Biochemist: The target is a DUF1569 domain-containing protein from Planctomycetota, and the binder is a 65-residue minibinder. Every structure and every binding outcome we discuss is a computational prediction; none was measured in an experiment.
Target sequence: MPVDTAKVEGRRQLKFSTLDDILAELERLNQSKLRTLGNWSPGQILRHLSVPMDWCLDGAKVQAPWYVRLFGWFMKNRFLRNPMPAGFALPEATAKYLVPEETSWEEGLRILRTSIQRLKTESQRHRSPFLGELTREQWDQLHCRHAELHLSFLIPEAV
Starting binder, the first parent: DEDDEEELIDLAGFIIPAMYFGGDDSGSALEKNVEKFKKAYKRLKKKKKSKLADFLYTLIILLLN

Predicted structure:
Amino acid sequence: MPVDTAKVEGRRQLKFSTLDDILAELERLNQSKLRTLGNWSPGQILRHLSVPMDWCLDGAKVQAPWYVRLFGWFMKNRFLRNPMPAGFALPEATAKYLVPEETSWEEGLRILRTSIQRLKTESQRHRSPFLGELTREQWDQLHCRHAELHLSFLIPEAV
Amino acid sequence: DEDDEEELIDLAGFIIPAMYFGGDDSGSALEKNVEKFKKAYKRLKKKKKSKLADFLYTLIILLLN
């Protein structure tokens, strides 16, 4: 029975300011046994996080209509500053690209570390399919908000 | 009033991005927040006209269909 992620309690409260904060959290999680509160395994979460990171470097596979992009432009600072809410299922149009395949923790970690290294070394960014033009710093903030959401479902337990 | 408009903005800010970008594999938050939005819109409509509220309502209805 799939978990209703809108009703999950006990998610961690995470705040990342930089991509390095995400990496530090991954290293802490890598030293623990992990329990997930949601439906995705720990490895799947890491694979999922890498997709928008790669998309901002390579080009997104989806794009919002112009009127949605106008709204996104209007709301940009709210999305960059505020936590992403849990419990919103991915729509069919994006699910085939964004729902992660089965992935071990080790493979997910390799994938996500690679994506973050690319974000730190490659300079060009594509336009956000929803928010329009973003600076490199604004992209990093969006990735931080996204990582906070999904990593909050991972509960490290003592070995 | 002004608090009702801010509620509509916040709810649209949760609903609209989830339909296009980041989210979960399963969750009931979309339906719940759409219902909250409709209720807040109905309350505001009884009190005053708001072009912003009408725009957000139209946008959400278009995206749901």
The first step combines two mutations in the binder's helix 1, Pro17Ser/Tyr20Trp. How does the pair fare?

Structural biologist: Predicted affinity stays about the same, so the parent is kept. Pro17 touches the target's Phe79 and Phe130, and Ser17 still does. Tyr20 rests on the target's Ala64 and Val68; Trp20 shifts to Val62, Ala64, Pro65 and Thr94. One aromatic side chain replaces another here, which may be why little changes.

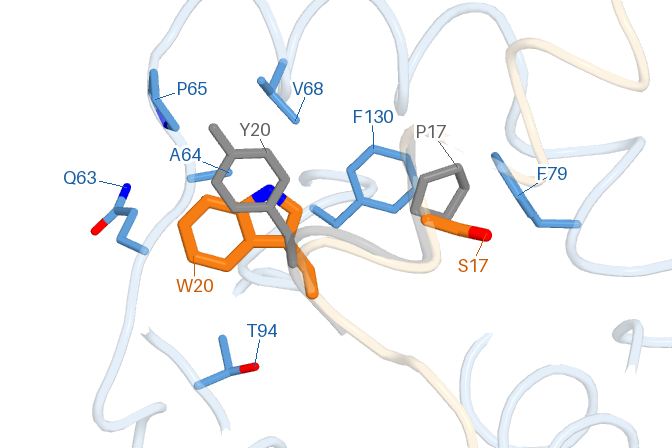
Binder mutations Tyr20Trp and Pro17Ser (old side chains gray, new ones orange) with target residues in blue, including Ala64, Pro65, Phe79 and Phe130. Each close-up shows one of several predicted models, with close polar atoms joined by dashes; only those that persist from model to model count as bonds in the text.

Biochemist: Next is Met19Leu/Leu59Glu, with residue 19 in helix 1 and residue 59 in helix 3.

Structural biologist: Predicted affinity decreases sharply, and the parent stays. In the parent, Leu59 sits against the target's Tyr67, Val68 and Phe71, while Met19 only grazes Pro91. The model finds no reliable bound arrangement for the double mutant. A likely reason is that Glu59 brings a negative charge to an apolar, aromatic patch, though the pair doesn't separate the two mutations.

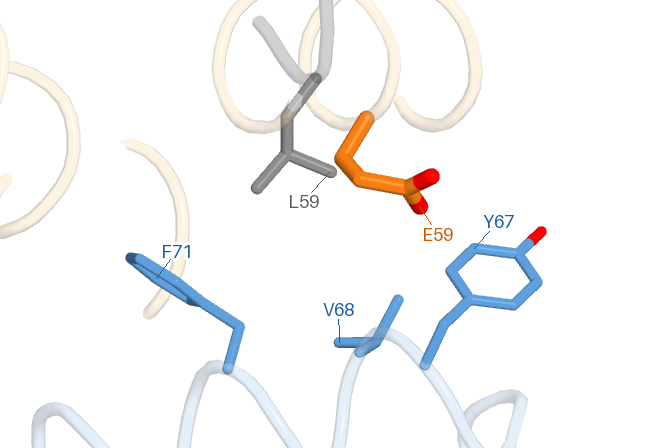
Binder mutation Leu59Glu beside the target's Tyr67, Val68 and Phe71.

Biochemist: Phe14Asp/Pro17Val changes two more helix 1 residues. Phe14 lies on the target's Pro85 and Phe88.

Structural biologist: Predicted affinity increases, and both mutations carry forward into a new parent. Asp14 keeps the contacts with Pro85 and Phe88. Val17 keeps Phe79 and Phe130 and adds the target's Met84 and Pro85. The wider apolar contact of Val17 may help, but the contacts don't show why Asp14 should be favorable, and the two are not tested apart.

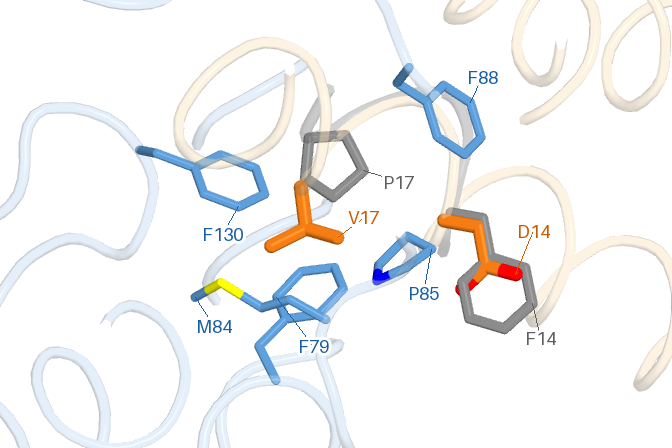
Binder mutations Pro17Val and Phe14Asp with the target's Phe79, Met84, Pro85, Phe88 and Phe130.

Biochemist: On that parent, Ala12Asn/Ala18Val alters two small helix 1 residues. Ala12 meets the target's Phe71, and Ala18 meets Phe88.

Structural biologist: Predicted affinity falls a long way, so the parent is unchanged. The complex is no longer modelled with confidence, which leaves no new contacts to compare. Both replacements are larger than alanine, and Asn12 is also polar beside Phe71, so crowding or polarity could be to blame. Which mutation matters more is unknown.

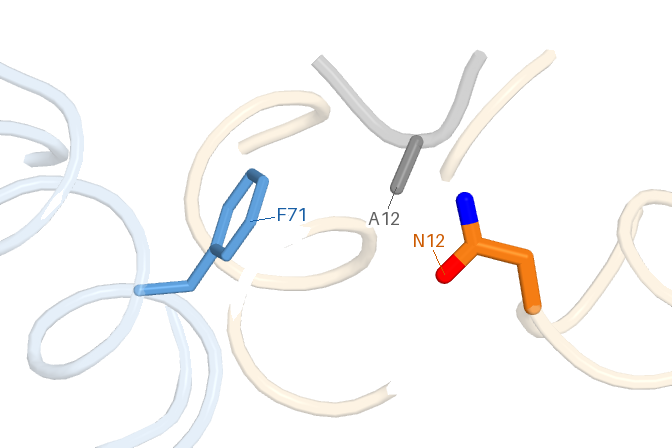
Binder mutation Ala12Asn, laid onto the parent's pose, next to the target's Phe71.

Biochemist: Phe21Tyr is a single mutation near the end of helix 1. Phe21 contacts the target's Pro52, Met84, Leu142 and His146.

Structural biologist: Predicted affinity increases strongly, and Tyr21 enters the parent. It keeps all four contacts and adds the target's Phe130. The backbone at residue 21 now hydrogen-bonds only to His150, having also reached His48 and His146 before. Nearby, Gly23 gains a backbone hydrogen bond with the target's Leu90, while Asp24 and Ser26 lose contacts with Thr5. The tally is mixed, so the inference is modest: an aromatic ring that also carries a polar hydroxyl seems to suit this pocket.

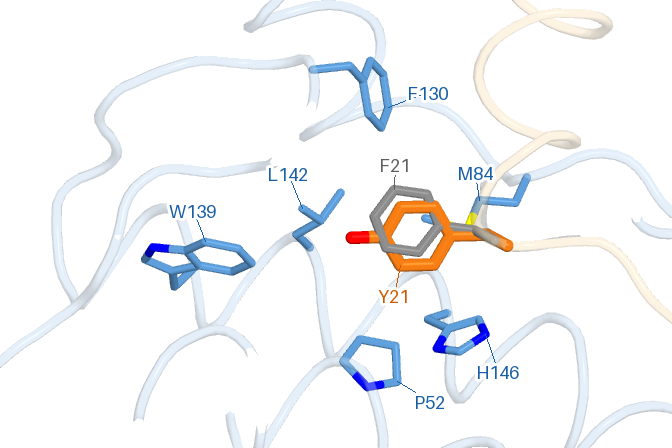
Binder mutation Phe21Tyr among the target's Pro52, Met84, Phe130, Leu142 and His146.

Biochemist: What about Tyr21Phe/Leu30Phe, which restores the earlier residue at 21 and enlarges a helix 2 side chain?

Structural biologist: Predicted affinity drops steeply, and the parent holds. Phe21 loses the target's Pro52 and Phe130 and the backbone hydrogen bond to His150. Phe30 still touches the target's Phe88, as Leu30 does. Losing the tyrosine hydroxyl probably contributes, since the previous step tests that same difference alone. The effect of Phe30 remains unclear.

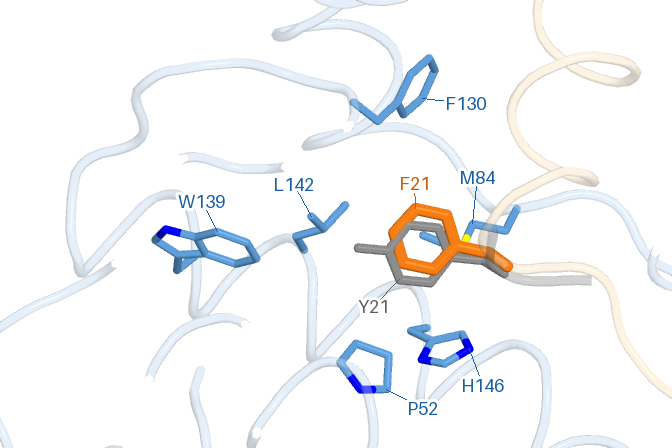
Binder mutation Tyr21Phe with the target's Pro52, Met84, Phe130, Leu142 and His146.

Biochemist: Tyr21Asp/Leu56Phe puts an acid at the same position and an aromatic ring in helix 3.

Structural biologist: Predicted affinity is again much lower, so the parent remains. Asp21 retains only the target's Met84 and Phe130, while Phe56 keeps Leu56's contact with Phe71. Gly23 also loses its backbone hydrogen bonds with Phe88 and Leu90, although Asp24 gains a hydrogen bond to Thr5. A small charged side chain is probably a poor replacement for tyrosine's broad aromatic surface.

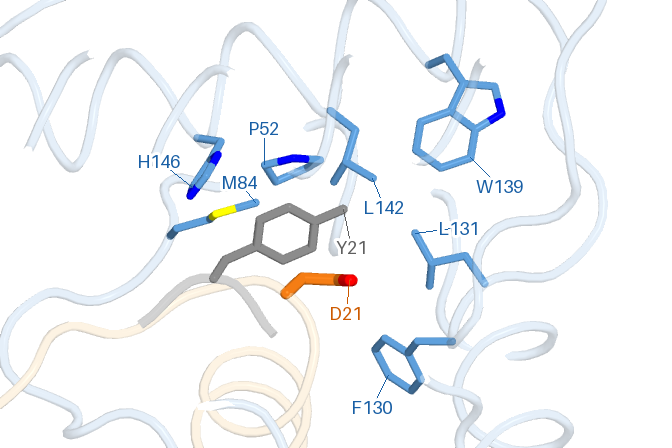
Binder mutation Tyr21Asp with target residues including Pro52, Met84, Phe130, Leu142 and His146.

Biochemist: Gly27Phe/Leu56Arg pairs a loop residue with that same helix 3 position. Gly27 comes close to the target's Asp4, Thr5, Ala6, Gly87 and Ala89, with only slight contact.

Structural biologist: Predicted affinity plummets, and neither mutation is kept. No dependable bound pose emerges. Phe27 may be too bulky for a spot where glycine has no side chain, and Arg56 would set a positive charge against Phe71. Either could be responsible.

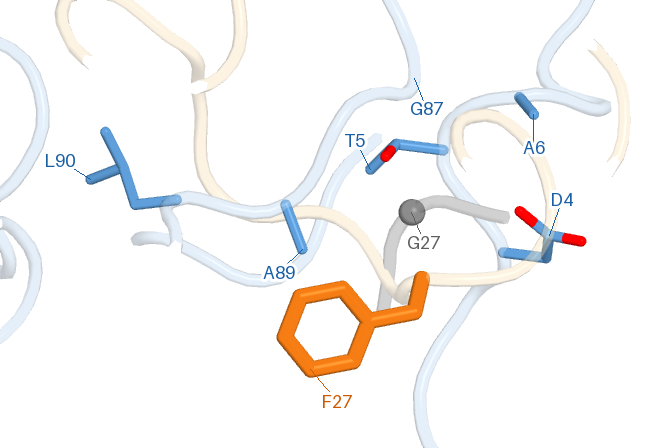
Binder mutation Gly27Phe, laid onto the parent's pose, near the target's Asp4, Thr5, Ala6, Gly87 and Ala89.

Biochemist: Ile9Leu/Asp10Leu lies near the start of helix 1. Ile9 touches the target's Met75, and Asp10 forms a salt bridge with Arg78.

Structural biologist: Predicted affinity barely moves, and the parent stays as it is. Leu10 gives up the salt bridge and the backbone hydrogen bond to Arg78 but still touches that residue. Leu9 keeps Met75 and adds the target's Phe74. Extra apolar contact may offset the lost charge pairing.

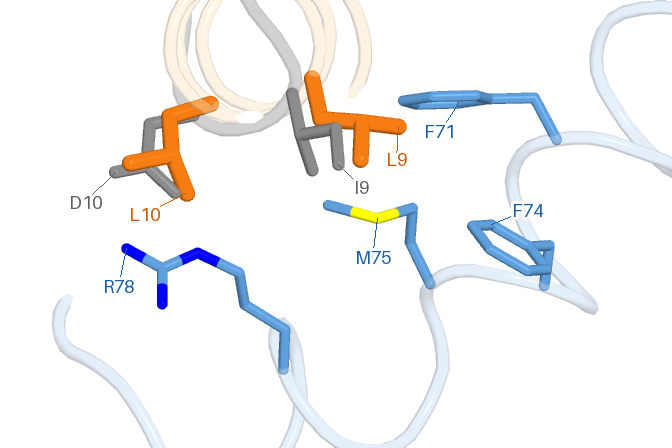
Binder mutations Ile9Leu and Asp10Leu beside the target's Phe71, Phe74, Met75 and Arg78.

Biochemist: Gly23Asp/Leu59Phe returns to the loop and helix 3. Gly23 makes backbone hydrogen bonds with the target's Phe88 and Leu90.

Structural biologist: Predicted affinity decreases greatly, leaving the parent in place. Asp23 keeps the bond with Phe88 and loses the one with Leu90. Its side chain hydrogen-bonds to Thr5 and to the backbone of Gly87, and it also meets the target's Ala86, Leu149 and Phe153. Phe59 holds Tyr67 and Phe71 and adds Val68. New contacts evidently don't guarantee a gain; placing a charge beside Leu149 and Phe153 may be costly.

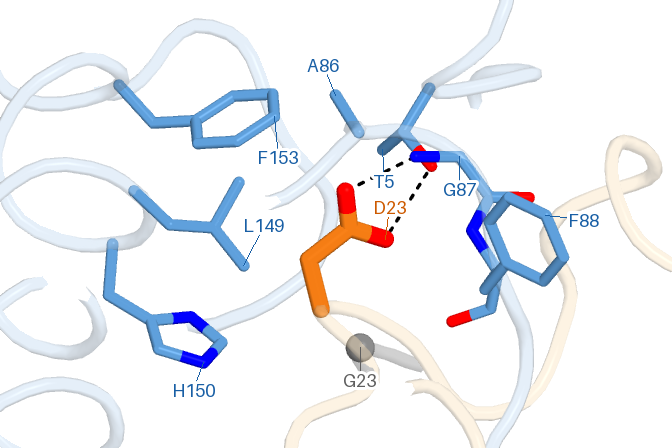
Binder mutation Gly23Asp with target residues including Thr5, Gly87, Phe88, Leu149 and Phe153.

Biochemist: Ser26Ala/Asn33Gln comes next, in the loop and helix 2. Ser26 hydrogen-bonds to the target's Asn39, and Asn33 touches Phe88.

Structural biologist: Predicted affinity decreases, though less drastically than in the previous step, and the parent is retained. Ala26 cannot make the side-chain hydrogen bond and rests on the target's Pro2 instead. Gln33 still reaches Phe88. The lost polar contact is a plausible cause, but Asn33Gln isn't ruled out.

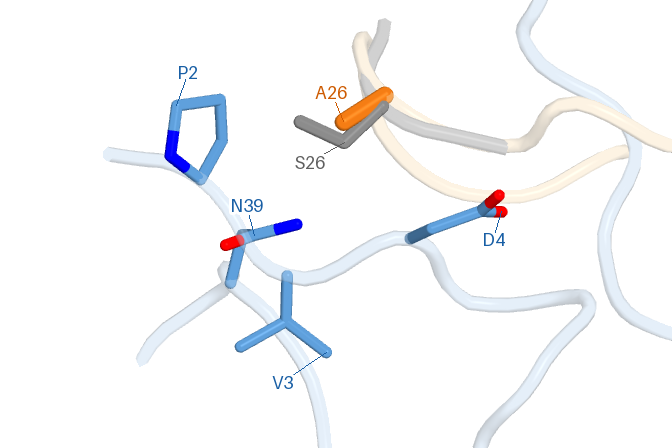
Binder mutation Ser26Ala near the target's Pro2, Val3, Asp4 and Asn39.

Biochemist: Ile16Lys/Gly23Ser places a charge in the middle of helix 1 and a small polar side chain in the loop. Ile16 lies against the target's Phe71 and Phe130.

Structural biologist: Predicted affinity collapses, and the parent is untouched. The model cannot settle on a bound pose. A charged lysine facing two phenylalanines is the likelier problem, but Ser23 came with it and may share the blame.

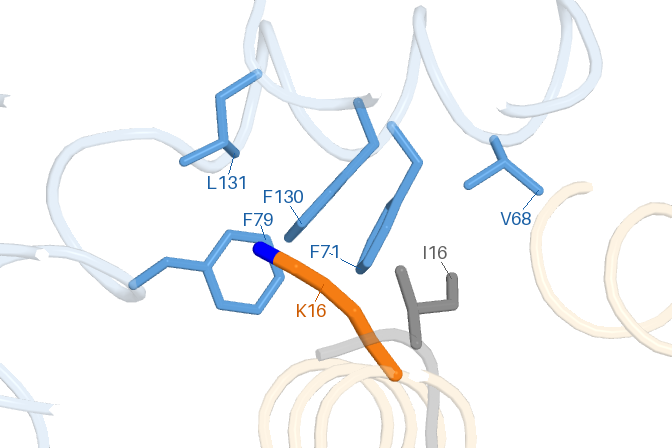
Binder mutation Ile16Lys, laid onto the parent's pose, with target residues including Val68, Phe71, Phe79 and Phe130.

Biochemist: Ile16Trp then tests a large aromatic residue there, alone.

Structural biologist: Predicted affinity decreases, so isoleucine stays. Trp16 actually gains contacts: it keeps Phe71 and Phe130, adds the target's Val68, Gly72, Phe79 and Leu131, and its side chain hydrogen-bonds to the backbone of Val68. Meanwhile, Asp14 loses Phe88 and Tyr20 trades Val62 for Val68. Tryptophan's bulk may disturb its neighbors more than its own contacts repay.

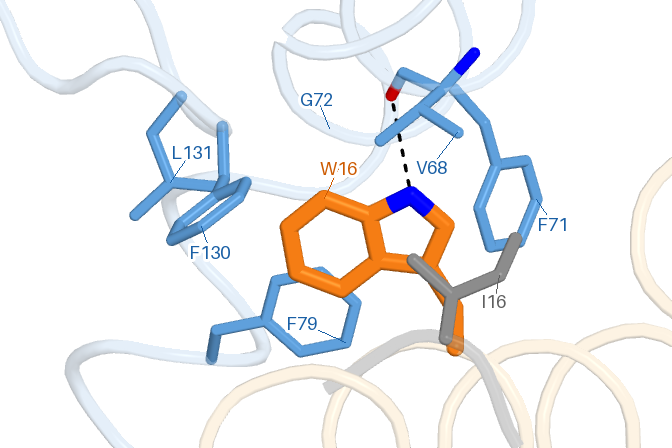
Binder mutation Ile16Trp with target residues including Val68, Phe71, Gly72, Phe79 and Phe130.

Biochemist: Tyr21Leu, also alone, asks whether an apolar side chain without a ring will do.

Structural biologist: Predicted affinity falls heavily, and Tyr21 remains. Leu21 keeps the target's Met84, Phe130 and Leu142 but loses Pro52, His146 and the backbone hydrogen bond to His150. Asp24 gains a hydrogen bond to Thr5, evidently not enough to compensate. Leucine has neither the ring nor the hydroxyl, which fits the other results at this position.

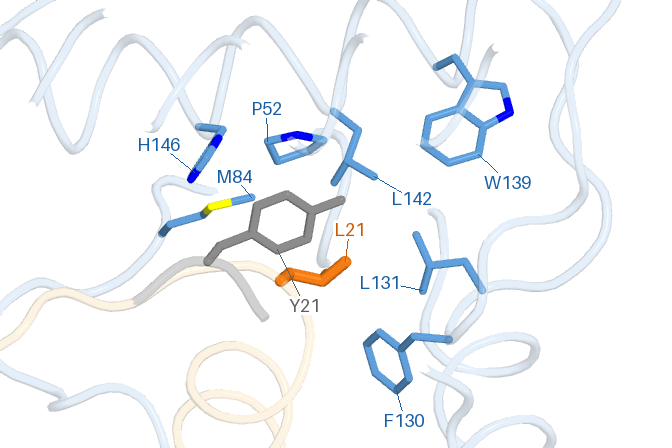
Binder mutation Tyr21Leu with target residues including Pro52, Met84, Phe130, Leu142 and His146.

Biochemist: Ile9Asp/Gly22Leu affects the start of helix 1 and the loop after it. Gly22 lies near the target's Trp40, His48, Phe88, Leu90 and His150, making little contact.

Structural biologist: Predicted affinity declines severely, and the parent survives. Confidence in the bound pose is lost. Asp9 would replace apolar contact with Met75 by a charge, and Leu22 adds bulk where there was none. The pair cannot tell us which does the harm.

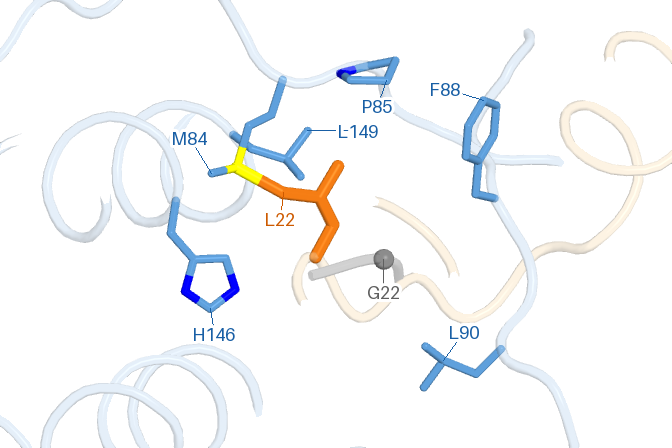
Binder mutation Gly22Leu near target residues including Met84, Phe88, Leu90, His146 and Leu149.

Biochemist: Met19Phe/Tyr20Phe gives helix 1 two neighboring phenylalanines. Met19 touches the target's Pro91, and its backbone hydrogen-bonds to Thr94.

Structural biologist: Predicted affinity is essentially unchanged, so the parent is not replaced. Phe19 keeps both interactions and adds contact with Ala93 and Thr94. Phe20 retains Tyr20's contacts with the target's Val62, Thr94, Pro129 and Phe130, and adds Trp55 and Ala64. Position 20 seems to need its ring more than its hydroxyl.

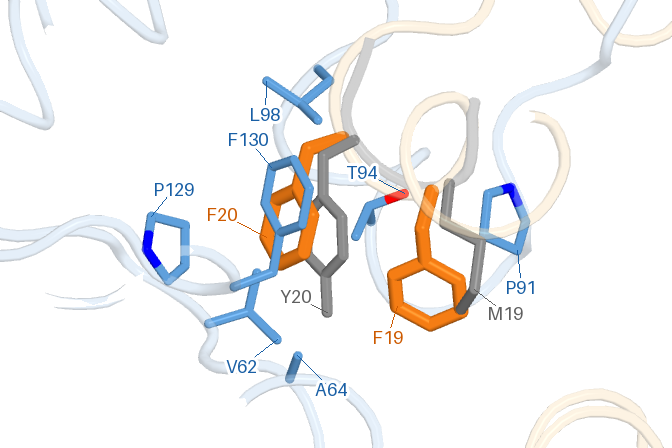
Binder mutations Tyr20Phe and Met19Phe with target residues including Val62, Ala64, Pro91, Thr94 and Phe130.

Biochemist: And Met19Gln/Leu62Lys, which makes one residue in helix 1 and one in helix 3 polar? Leu62 touches the target's Tyr67.

Structural biologist: Predicted affinity increases, and both mutations are carried forward. Gln19 preserves the contact with Pro91 and the backbone hydrogen bond to Thr94; Lys62 still touches Tyr67. The only recorded gain is Ile9 reaching Arg78. These contacts don't really explain the improvement, nor do they divide it between the two mutations.

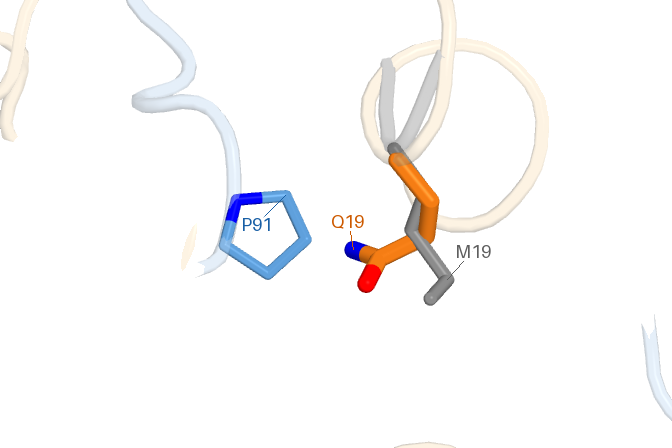
Binder mutation Met19Gln beside the target's Pro91.

Biochemist: So which design is the overall best?

Structural biologist: This newest parent, which carries Phe14Asp, Pro17Val, Met19Gln, Phe21Tyr and Leu62Lys. Its predicted affinity is far higher than the starting binder's.
Best design: DEDDEEELIDLAGDIIVAQYYGGDDSGSALEKNVEKFKKAYKRLKKKKKSKLADFLYTLIIKLLN

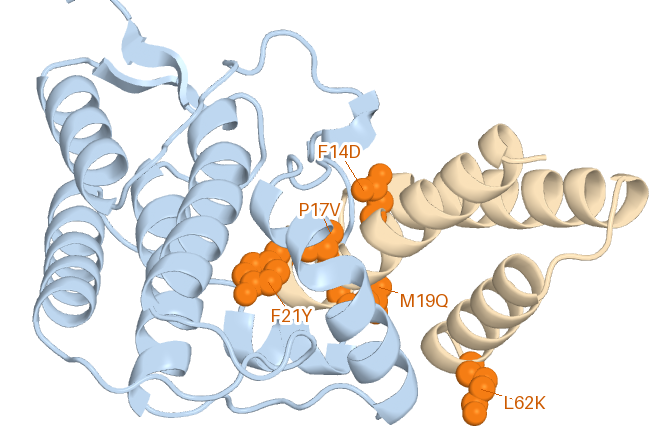
The whole complex, with the target in pale blue, the binder in pale orange and the side chains that differ from the start shown as orange spheres.

Biochemist: What does this target want from a binder?

Structural biologist: The predictions favor a helix 1 that carries most of the interface. The clearest lesson is Tyr21: phenylalanine and leucine are each much worse in single-mutation comparisons, and aspartate also fails, alongside another change. Ile16 should stay apolar and moderate in size, since tryptophan alone is worse and lysine fails in a pair. Position 20 suits an aromatic residue, and Val17 belongs to a favorable pair.

Polar residues are acceptable at some contact positions. Asp14, Gln19 and Lys62 all occur in improved designs, though their separate contributions are unknown. The Asp10 salt bridge with Arg78 appears replaceable when leucines occupy both 9 and 10.

In helix 3, keeping Leu56 and Leu59 against the target's Tyr67 and Phe71 is the cautious choice; charged replacements there fail, but only in pairs. The same doubt covers the loop, where the predictions favor keeping Gly22, Gly23 and Gly27 and the Ser26 hydroxyl, and covers small Ala12 and Ala18 in helix 1. Above all, avoid charge against the aromatic patch, and don't assume that more contacts mean stronger predicted binding.